Designing a minibinder against polyribonucleotide nucleotidyltransferase

The target is polyribonucleotide nucleotidyltransferase, an RNA-degrading enzyme. Its sequence here, possibly just one part of the protein, is: MLSLQINPDKIREVIGSGGKVIQKIVADTGAQIDIEDDGKVFIAAVDKEAAYKALKIIKGIVTDPQPGEVYMGKITRLMNFGAFAEILPGKEGLIHISKLDTKRVEKVEDVVAVGDEVLVKVIEIDRQGRINLSRKDAILDKEKETGKDN

The starting design is a helical minibinder of 91 residues: SEEEYQRLLQALGKYLNGTPEERRRILRELRDYDIEALRRLRRFLRRVLAGEDGSDDPDERELSWGVASDPEFKKYAREFLRAVEEEIRRR

Modelled complex:
């Protein structure tokens, strides 16, 4: 059995409208999930892997990404104008093609493929909650850390 | 038809990140789409450019996100809308 404490204000996000979110977690993982009014979450499953999978999903739901933060994003879909990447369970962002690399990118598929894991920086979250990401900024930040200027 | 509309959505996606020559070709090809697909795209683009949200179509949601992500993509979306409106008017 696993447990974690979440902000009680986030309980409704974990449960979702009509219980749809928590029911999907249970269906996807096979774990049993109990949430107390104070935000204590208990996760039980026959298989430890199923319990850890449910824990990861819940942590992703209750985590709010902020501009400037860096995540490991997994590429989920390629478009002509950019790539979508999952940075937390159930949370995707768009990497605009101009933000895919420090050099000009002509085709998204030349740089990334579905399933790739890449470091990305959150550059903006719009009023609709859409997360805009930059791989370019993540590369540049890493280059500054190594002192690779000039 | 739905197939025509989906092709038109794909054309918009290519237009947003196309070369000037590709963009001119895509605009010329608008005359080859049926009027219902063009009217449906006009409604979609008017909503997106007005900042409205809430499509059940996943391809529309992805394109709306793309348009919102870059001022230059907004510019090209406006150009595409004007061309669609002109094509409708011609008919």
């Amino acid at each position: 059995m696993l447990s974690l404490q979440i902000n009680p204000d986030k309980i409704r996000e974990v449960i979702g409208s009509g219980g749809k979110v928590i029911q999907k977690i249970v269906a996807d993982t096979g774990a049993q999930i109990d949430i107390e009014d104070d935000g204590k979450v208990f996760i039980a499953a026959v298989d430890k892997e199923a319990a850890y999978k449910a824990l990861k999903i819940i942590k992703g739901i209750v985590t709010d990404p902020q501009p400037g933060e860096v995540y490991m994003g997994k590429i989920t879909r390629l478009m002509n104008f950019g790539a979508f990447a999952e940075i937390l369970p159930g949370k995707e962002g768009l990497i605009h093609i101009s933000k895919l690399d420090t050099k000009r990118v002509e085709k998204v598929e030349d740089v990334v493929a579905v399933g790739d894991e890449v470091l990305v920086k959150v550059i903006e979250i719009d009023r609709q909650g859409r997360i805009n990401l930059s791989r370019k900024d993540a590369i540049l930040d890493k280059e500054k850390e190594t002192g690779k200027d000039n | 038809s739905e197939e025509e509309y989906q092709r038109l959505l794909q054309a918009l996606g290519k237009y947003l990140n196309g070369t000037p020559e590709e963009r001119r070709r895509i605009l010329r090809e608008l005359r080859d789409y049926d009027i219902e697909a063009l009217r449906r795209l006009r409604r979609f683009l008017r909503r997106v450019l007005a900042g409205e949200d809430g499509s059940d179509d996943p391809d529309e949601r992805e394109l709306s996100w793309g348009v919102a992500s870059d001022p230059e993509f907004k510019k090209y979306a406006r150009e595409f809308l004007r061309a669609v409106e002109e094509e409708i008017r011609r008919r």

The site spans strands and loops of the target. It combines hydrophobic Met79, Phe81, Phe84 and Leu94 with charged or polar Arg77, Asn80, Glu92, His96, Arg130 and Asn132. All structures and binding effects described here are computed, not measured. Each trial is compared with the incumbent, the best design so far.

Q: What does Ser64His do in the binder's fourth helix?

A: Predicted affinity falls, and serine stays. Ser64 forms a hydrogen bond with target Arg130, whereas the variant cannot be placed reliably. The larger ring may be unable to reproduce that bond.

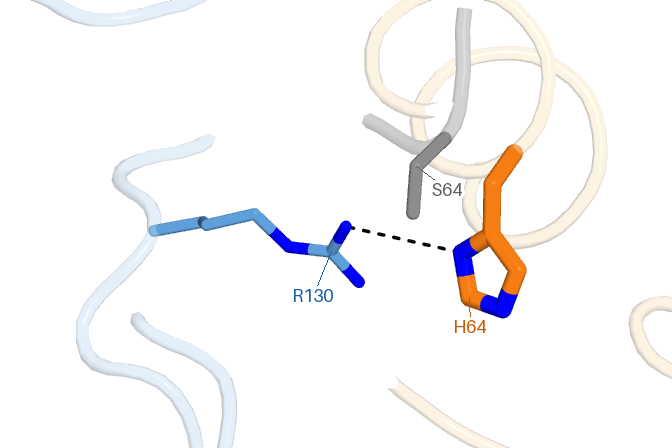
Ser64His near target Arg130, with the old side chain gray, the new one orange and target residues blue. Each close-up shows one of several predicted models, with close polar atoms joined by dashes; some don't hold up in repeat predictions, and the text doesn't count them.

Q: How does Trp65Ser, next along the helix, fare?

A: It is predicted to weaken binding and is dropped. Trp65 lies against target Phe84, Glu92, Gly93, Leu94, Arg130 and Ile131, and hydrogen-bonds to Asn132. The variant's position is uncertain, but serine is probably too short to span this surface.

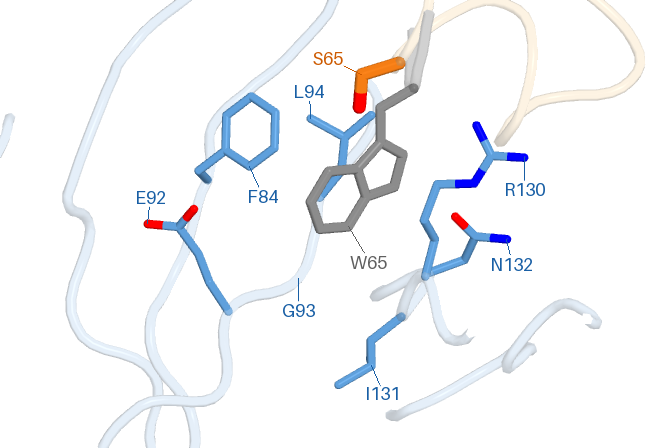
Trp65Ser among target Phe84, Leu94, Arg130, Ile131 and Asn132.

Q: What about Leu63Arg in the same helix?

A: This is predicted to be damaging, so the incumbent stands. Leu63 only grazes target Phe81, and the arginine variant has no dependable binding geometry. A charge may be unwelcome beside that aromatic ring.

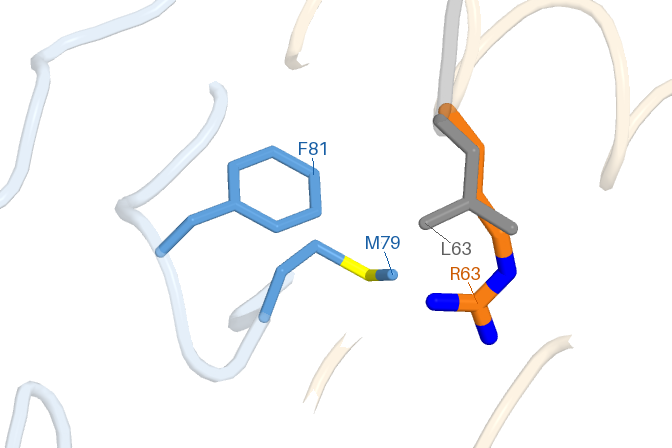
Leu63Arg, overlaid on the earlier design's pose, near target Met79 and Phe81.

Q: And Leu63Tyr?

A: Predicted affinity rises, making this the incumbent. Where leucine hardly reached target Phe81, tyrosine rests against both it and Met79. Covering this hydrophobic patch plausibly outweighs the loss of binder Asn17's hydrogen bond to the backbone of target Asn80.

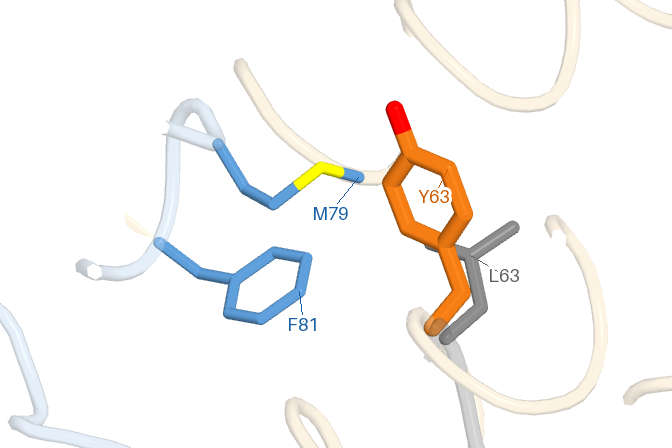
Leu63Tyr beside target Met79 and Phe81.

Q: What follows from Asp70Ile, in the loop after the fourth helix?

A: Predicted affinity falls sharply, and aspartate is retained. In the incumbent, Asp70 sits against target His96, while isoleucine yields no trustworthy complex. A branched, nonpolar side chain may suit neither the histidine nor the binder's loop.

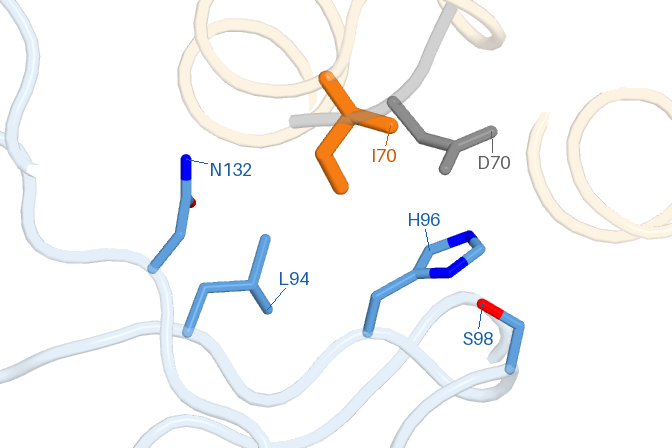
Asp70Ile near target Leu94, His96, Ser98 and Asn132.

Q: What does Gly66Ala, which adds a methyl group to the fourth helix, do?

A: It is predicted to weaken binding, so glycine stays. Gly66 skims target Phe81 and Leu94, while alanine makes fuller contact with Phe81. The contacts do not explain the decline, though crowding is possible.

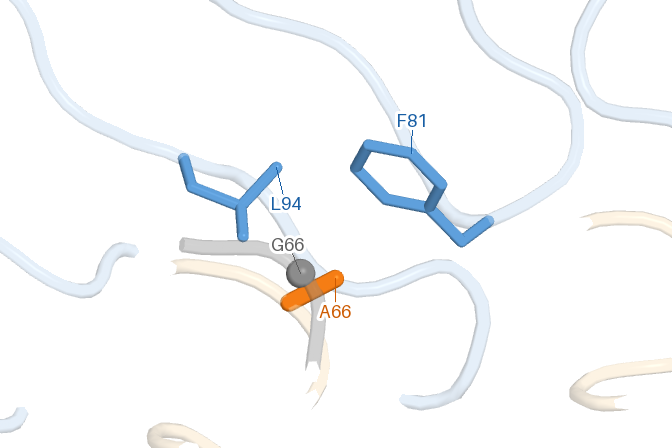
Gly66Ala beside target Phe81 and Leu94.

Q: How does Ser69His, at that helix's end, turn out?

A: It is predicted to be severely damaging and is discarded. Ser69 lightly brushes target Leu94, His96 and Asn132. The variant has no clear placement, perhaps because a ring cannot fit between them.

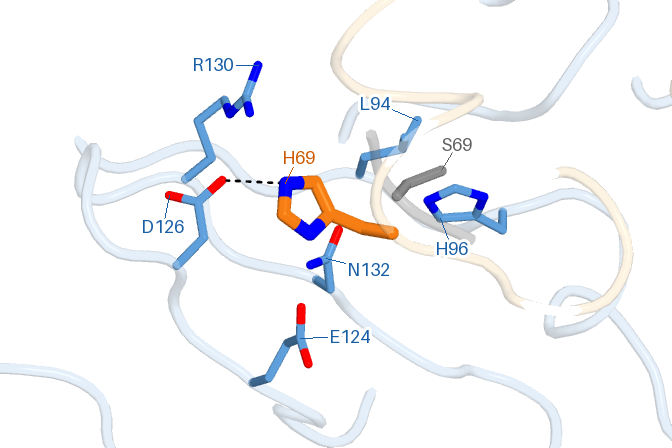
Ser69His with target Leu94, His96, Arg130 and Asn132.

Q: What happens with Glu62Arg, a charge reversal in the fourth helix?

A: Predicted affinity rises greatly, and the change joins Tyr63 in the incumbent. Glu62 touches target Arg77 and Phe84 and forms a salt bridge with Arg77. Arginine still touches both, adds Met79 and bridges to target Glu92 instead, which seems to outweigh its proximity to positive Arg77. Elsewhere, binder Asn17 regains its bond to the target's Asn80 backbone but loses contact with Ile97, and binder Asp70 gains a hydrogen bond to target His96.

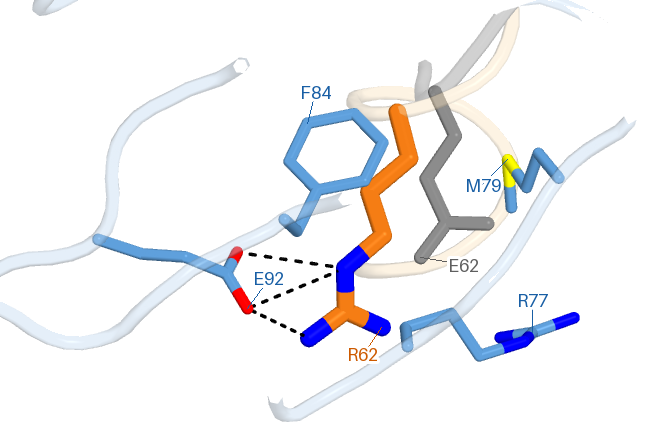
Glu62Arg among target Arg77, Met79, Phe84 and Glu92.

Q: What is the effect of Trp65Gln?

A: It is predicted to strengthen binding and is carried forward. Glutamine gives up tryptophan's contacts with target Phe84 and Gly93, but keeps Leu94, Arg130 and the hydrogen bond to Asn132. It also bonds to the backbone of target Ile131. Given the serine result, this position appears to reward reach and well-placed hydrogen bonds more than bulk.

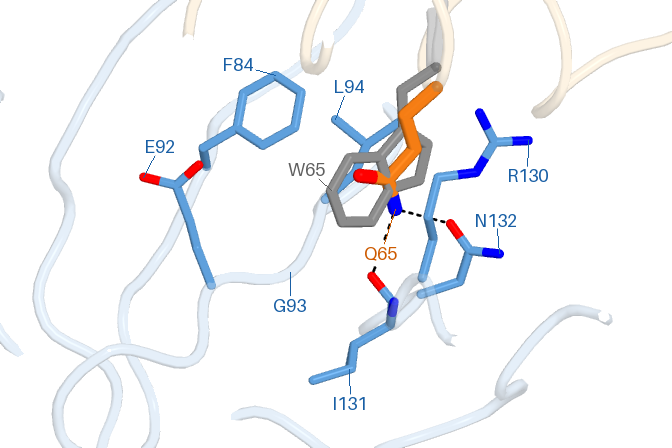
Trp65Gln among target Phe84, Leu94, Arg130, Ile131 and Asn132.

Q: What if Tyr63Leu now restores the binder's original residue?

A: It is predicted to be tolerated, with affinity essentially level, and the incumbent keeps tyrosine. Leucine now contacts target Met79 and Phe81, as tyrosine does, while binder Asn17 and Asp59 pick up contacts with target Asn80 and Met79, respectively. Tyrosine's earlier advantage therefore seems to depend on the surrounding binder residues.

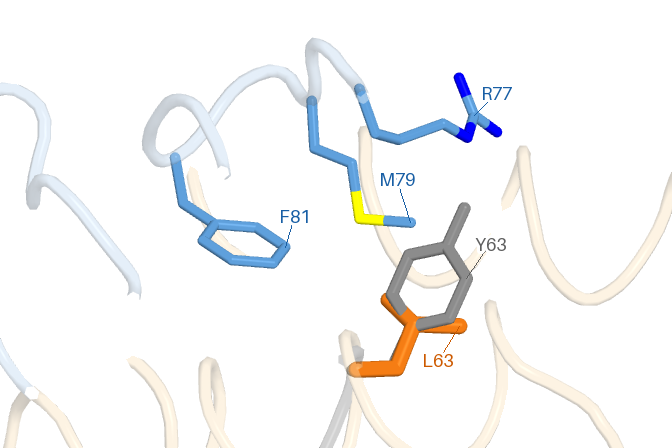
Tyr63Leu near target Arg77, Met79 and Phe81.

Q: How does Tyr63Glu compare?

A: Predicted affinity falls steeply, so tyrosine remains. Glutamate keeps target Met79 but loses Phe81, and binder Arg62 also loses Met79. Together with the arginine result at position 63, this suggests that the patch disfavors either charge.

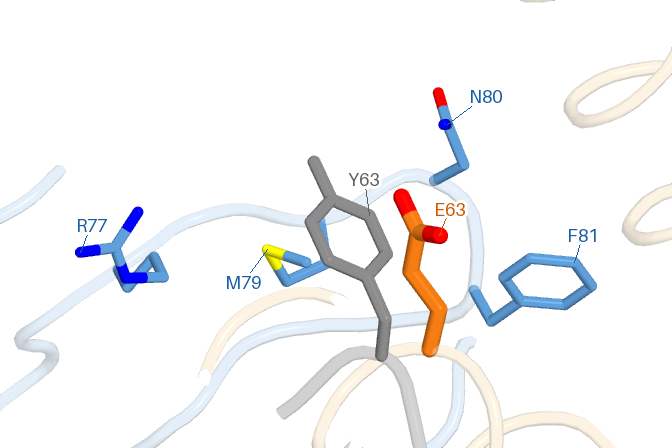
Tyr63Glu near target Arg77, Met79, Asn80 and Phe81.

Q: What comes of Arg62Asn?

A: It is predicted to weaken binding and is set aside. Asparagine touches only target Phe84, giving up Arg77, Met79 and the Glu92 salt bridge, while binder Leu16 loses target Phe81. Removing the repulsion from Arg77 apparently does not repay those losses.

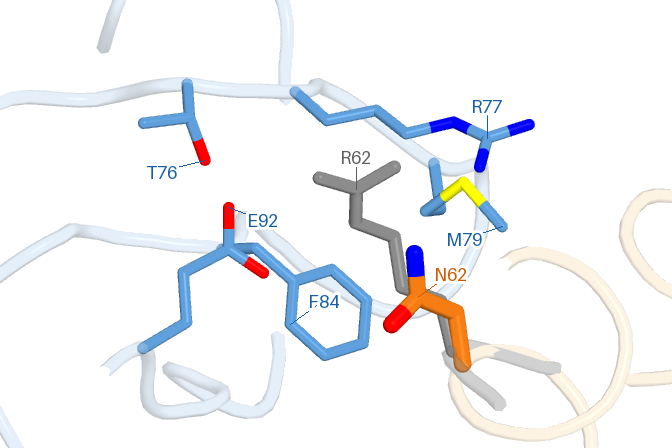
Arg62Asn among target Arg77, Met79, Phe84 and Glu92.

Q: What does Asp59Glu do, early in the fourth helix?

A: Predicted affinity is about the same, and aspartate stays. Both acids form a salt bridge with target Arg77, so the extra length seems to matter little.

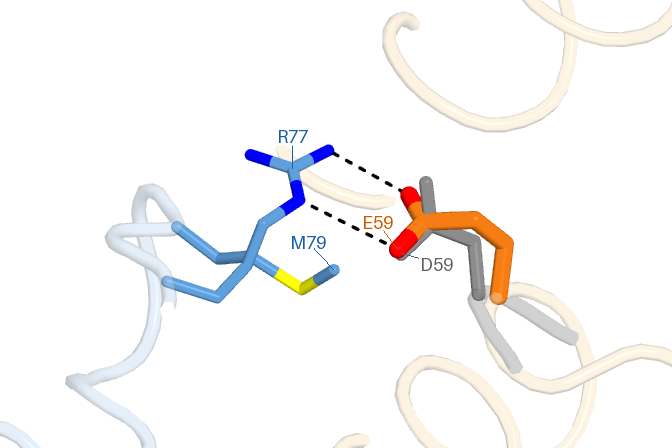
Asp59Glu beside target Arg77 and Met79.

Q: How does Gln65Asp fare?

A: It is predicted to weaken binding greatly, and glutamine is kept. Gln65 touches target Leu94 and Arg130 and bonds to Ile131 and Asn132, whereas the variant cannot be positioned with confidence. Aspartate is shorter and lacks a side-chain hydrogen-bond donor, which probably disrupts that arrangement.

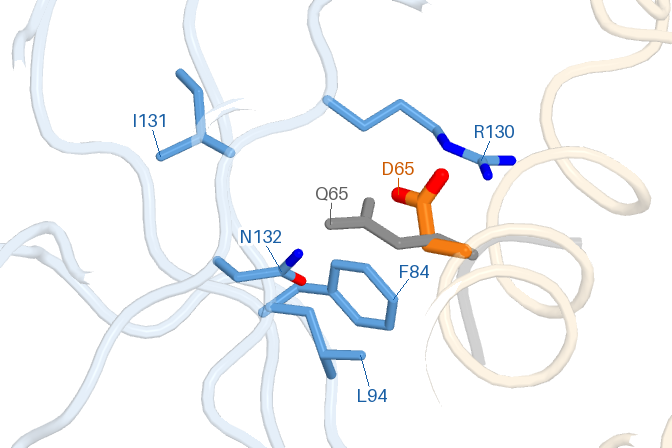
Gln65Asp, overlaid on the earlier design's pose, near target Leu94, Arg130, Ile131 and Asn132.

Q: What about Asn17Trp, in the binder's first helix?

A: The change is predicted to be highly damaging and is not adopted. Asn17 bonds to the backbone of target Asn80, and no reliable complex emerges with tryptophan. Since Leu63Tyr came out ahead while losing that bond, the ring's bulk may be the greater problem.

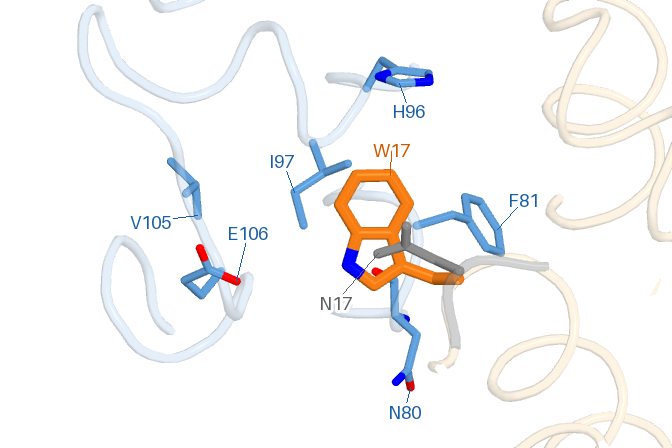
Asn17Trp, overlaid on the earlier design's pose, near target Asn80, Phe81, His96 and Ile97.

The best design overall is Glu62Arg+Leu63Tyr+Trp65Gln, with a confidently modelled interface and predicted affinity far above the start. Its sequence is: SEEEYQRLLQALGKYLNGTPEERRRILRELRDYDIEALRRLRRFLRRVLAGEDGSDDPDERRYSQGVASDPEFKKYAREFLRAVEEEIRRR

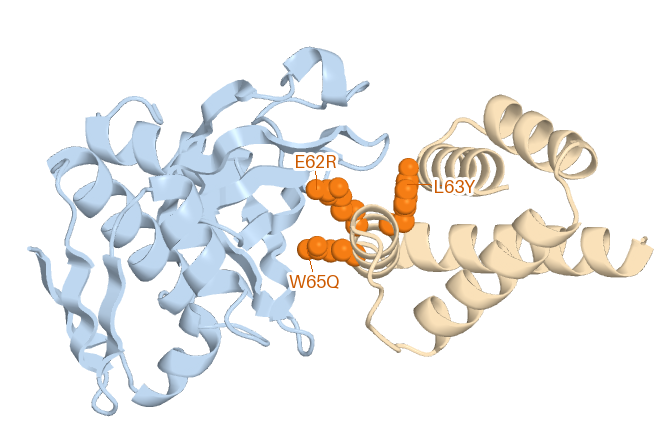
The final complex, with the target pale blue, the binder pale orange and the side chains of Glu62Arg+Leu63Tyr+Trp65Gln as orange spheres.

The predictions favor an interface centered on the binder's fourth helix. Position 62 suits a long, positive side chain that lies across target Met79 and Phe84 and reaches Glu92. Position 63 suits tyrosine or, in the final setting, leucine against target Met79 and Phe81. Position 65 does best with glutamine bonding to target Ile131 and Asn132, and either acid at 59 pairs with target Arg77.

Around this core, the predictions favor keeping binder Asn17 by target Asn80, binder Ser64 by target Arg130, and binder Asp70 by target His96. Binder Phe73 also meets target Phe81 and His96, though no trial varies it. The predictions argue against charge at binder position 63, short side chains at 62 and 65, added bulk at 17, 64, 66 and 69, and a hydrophobic replacement at 70.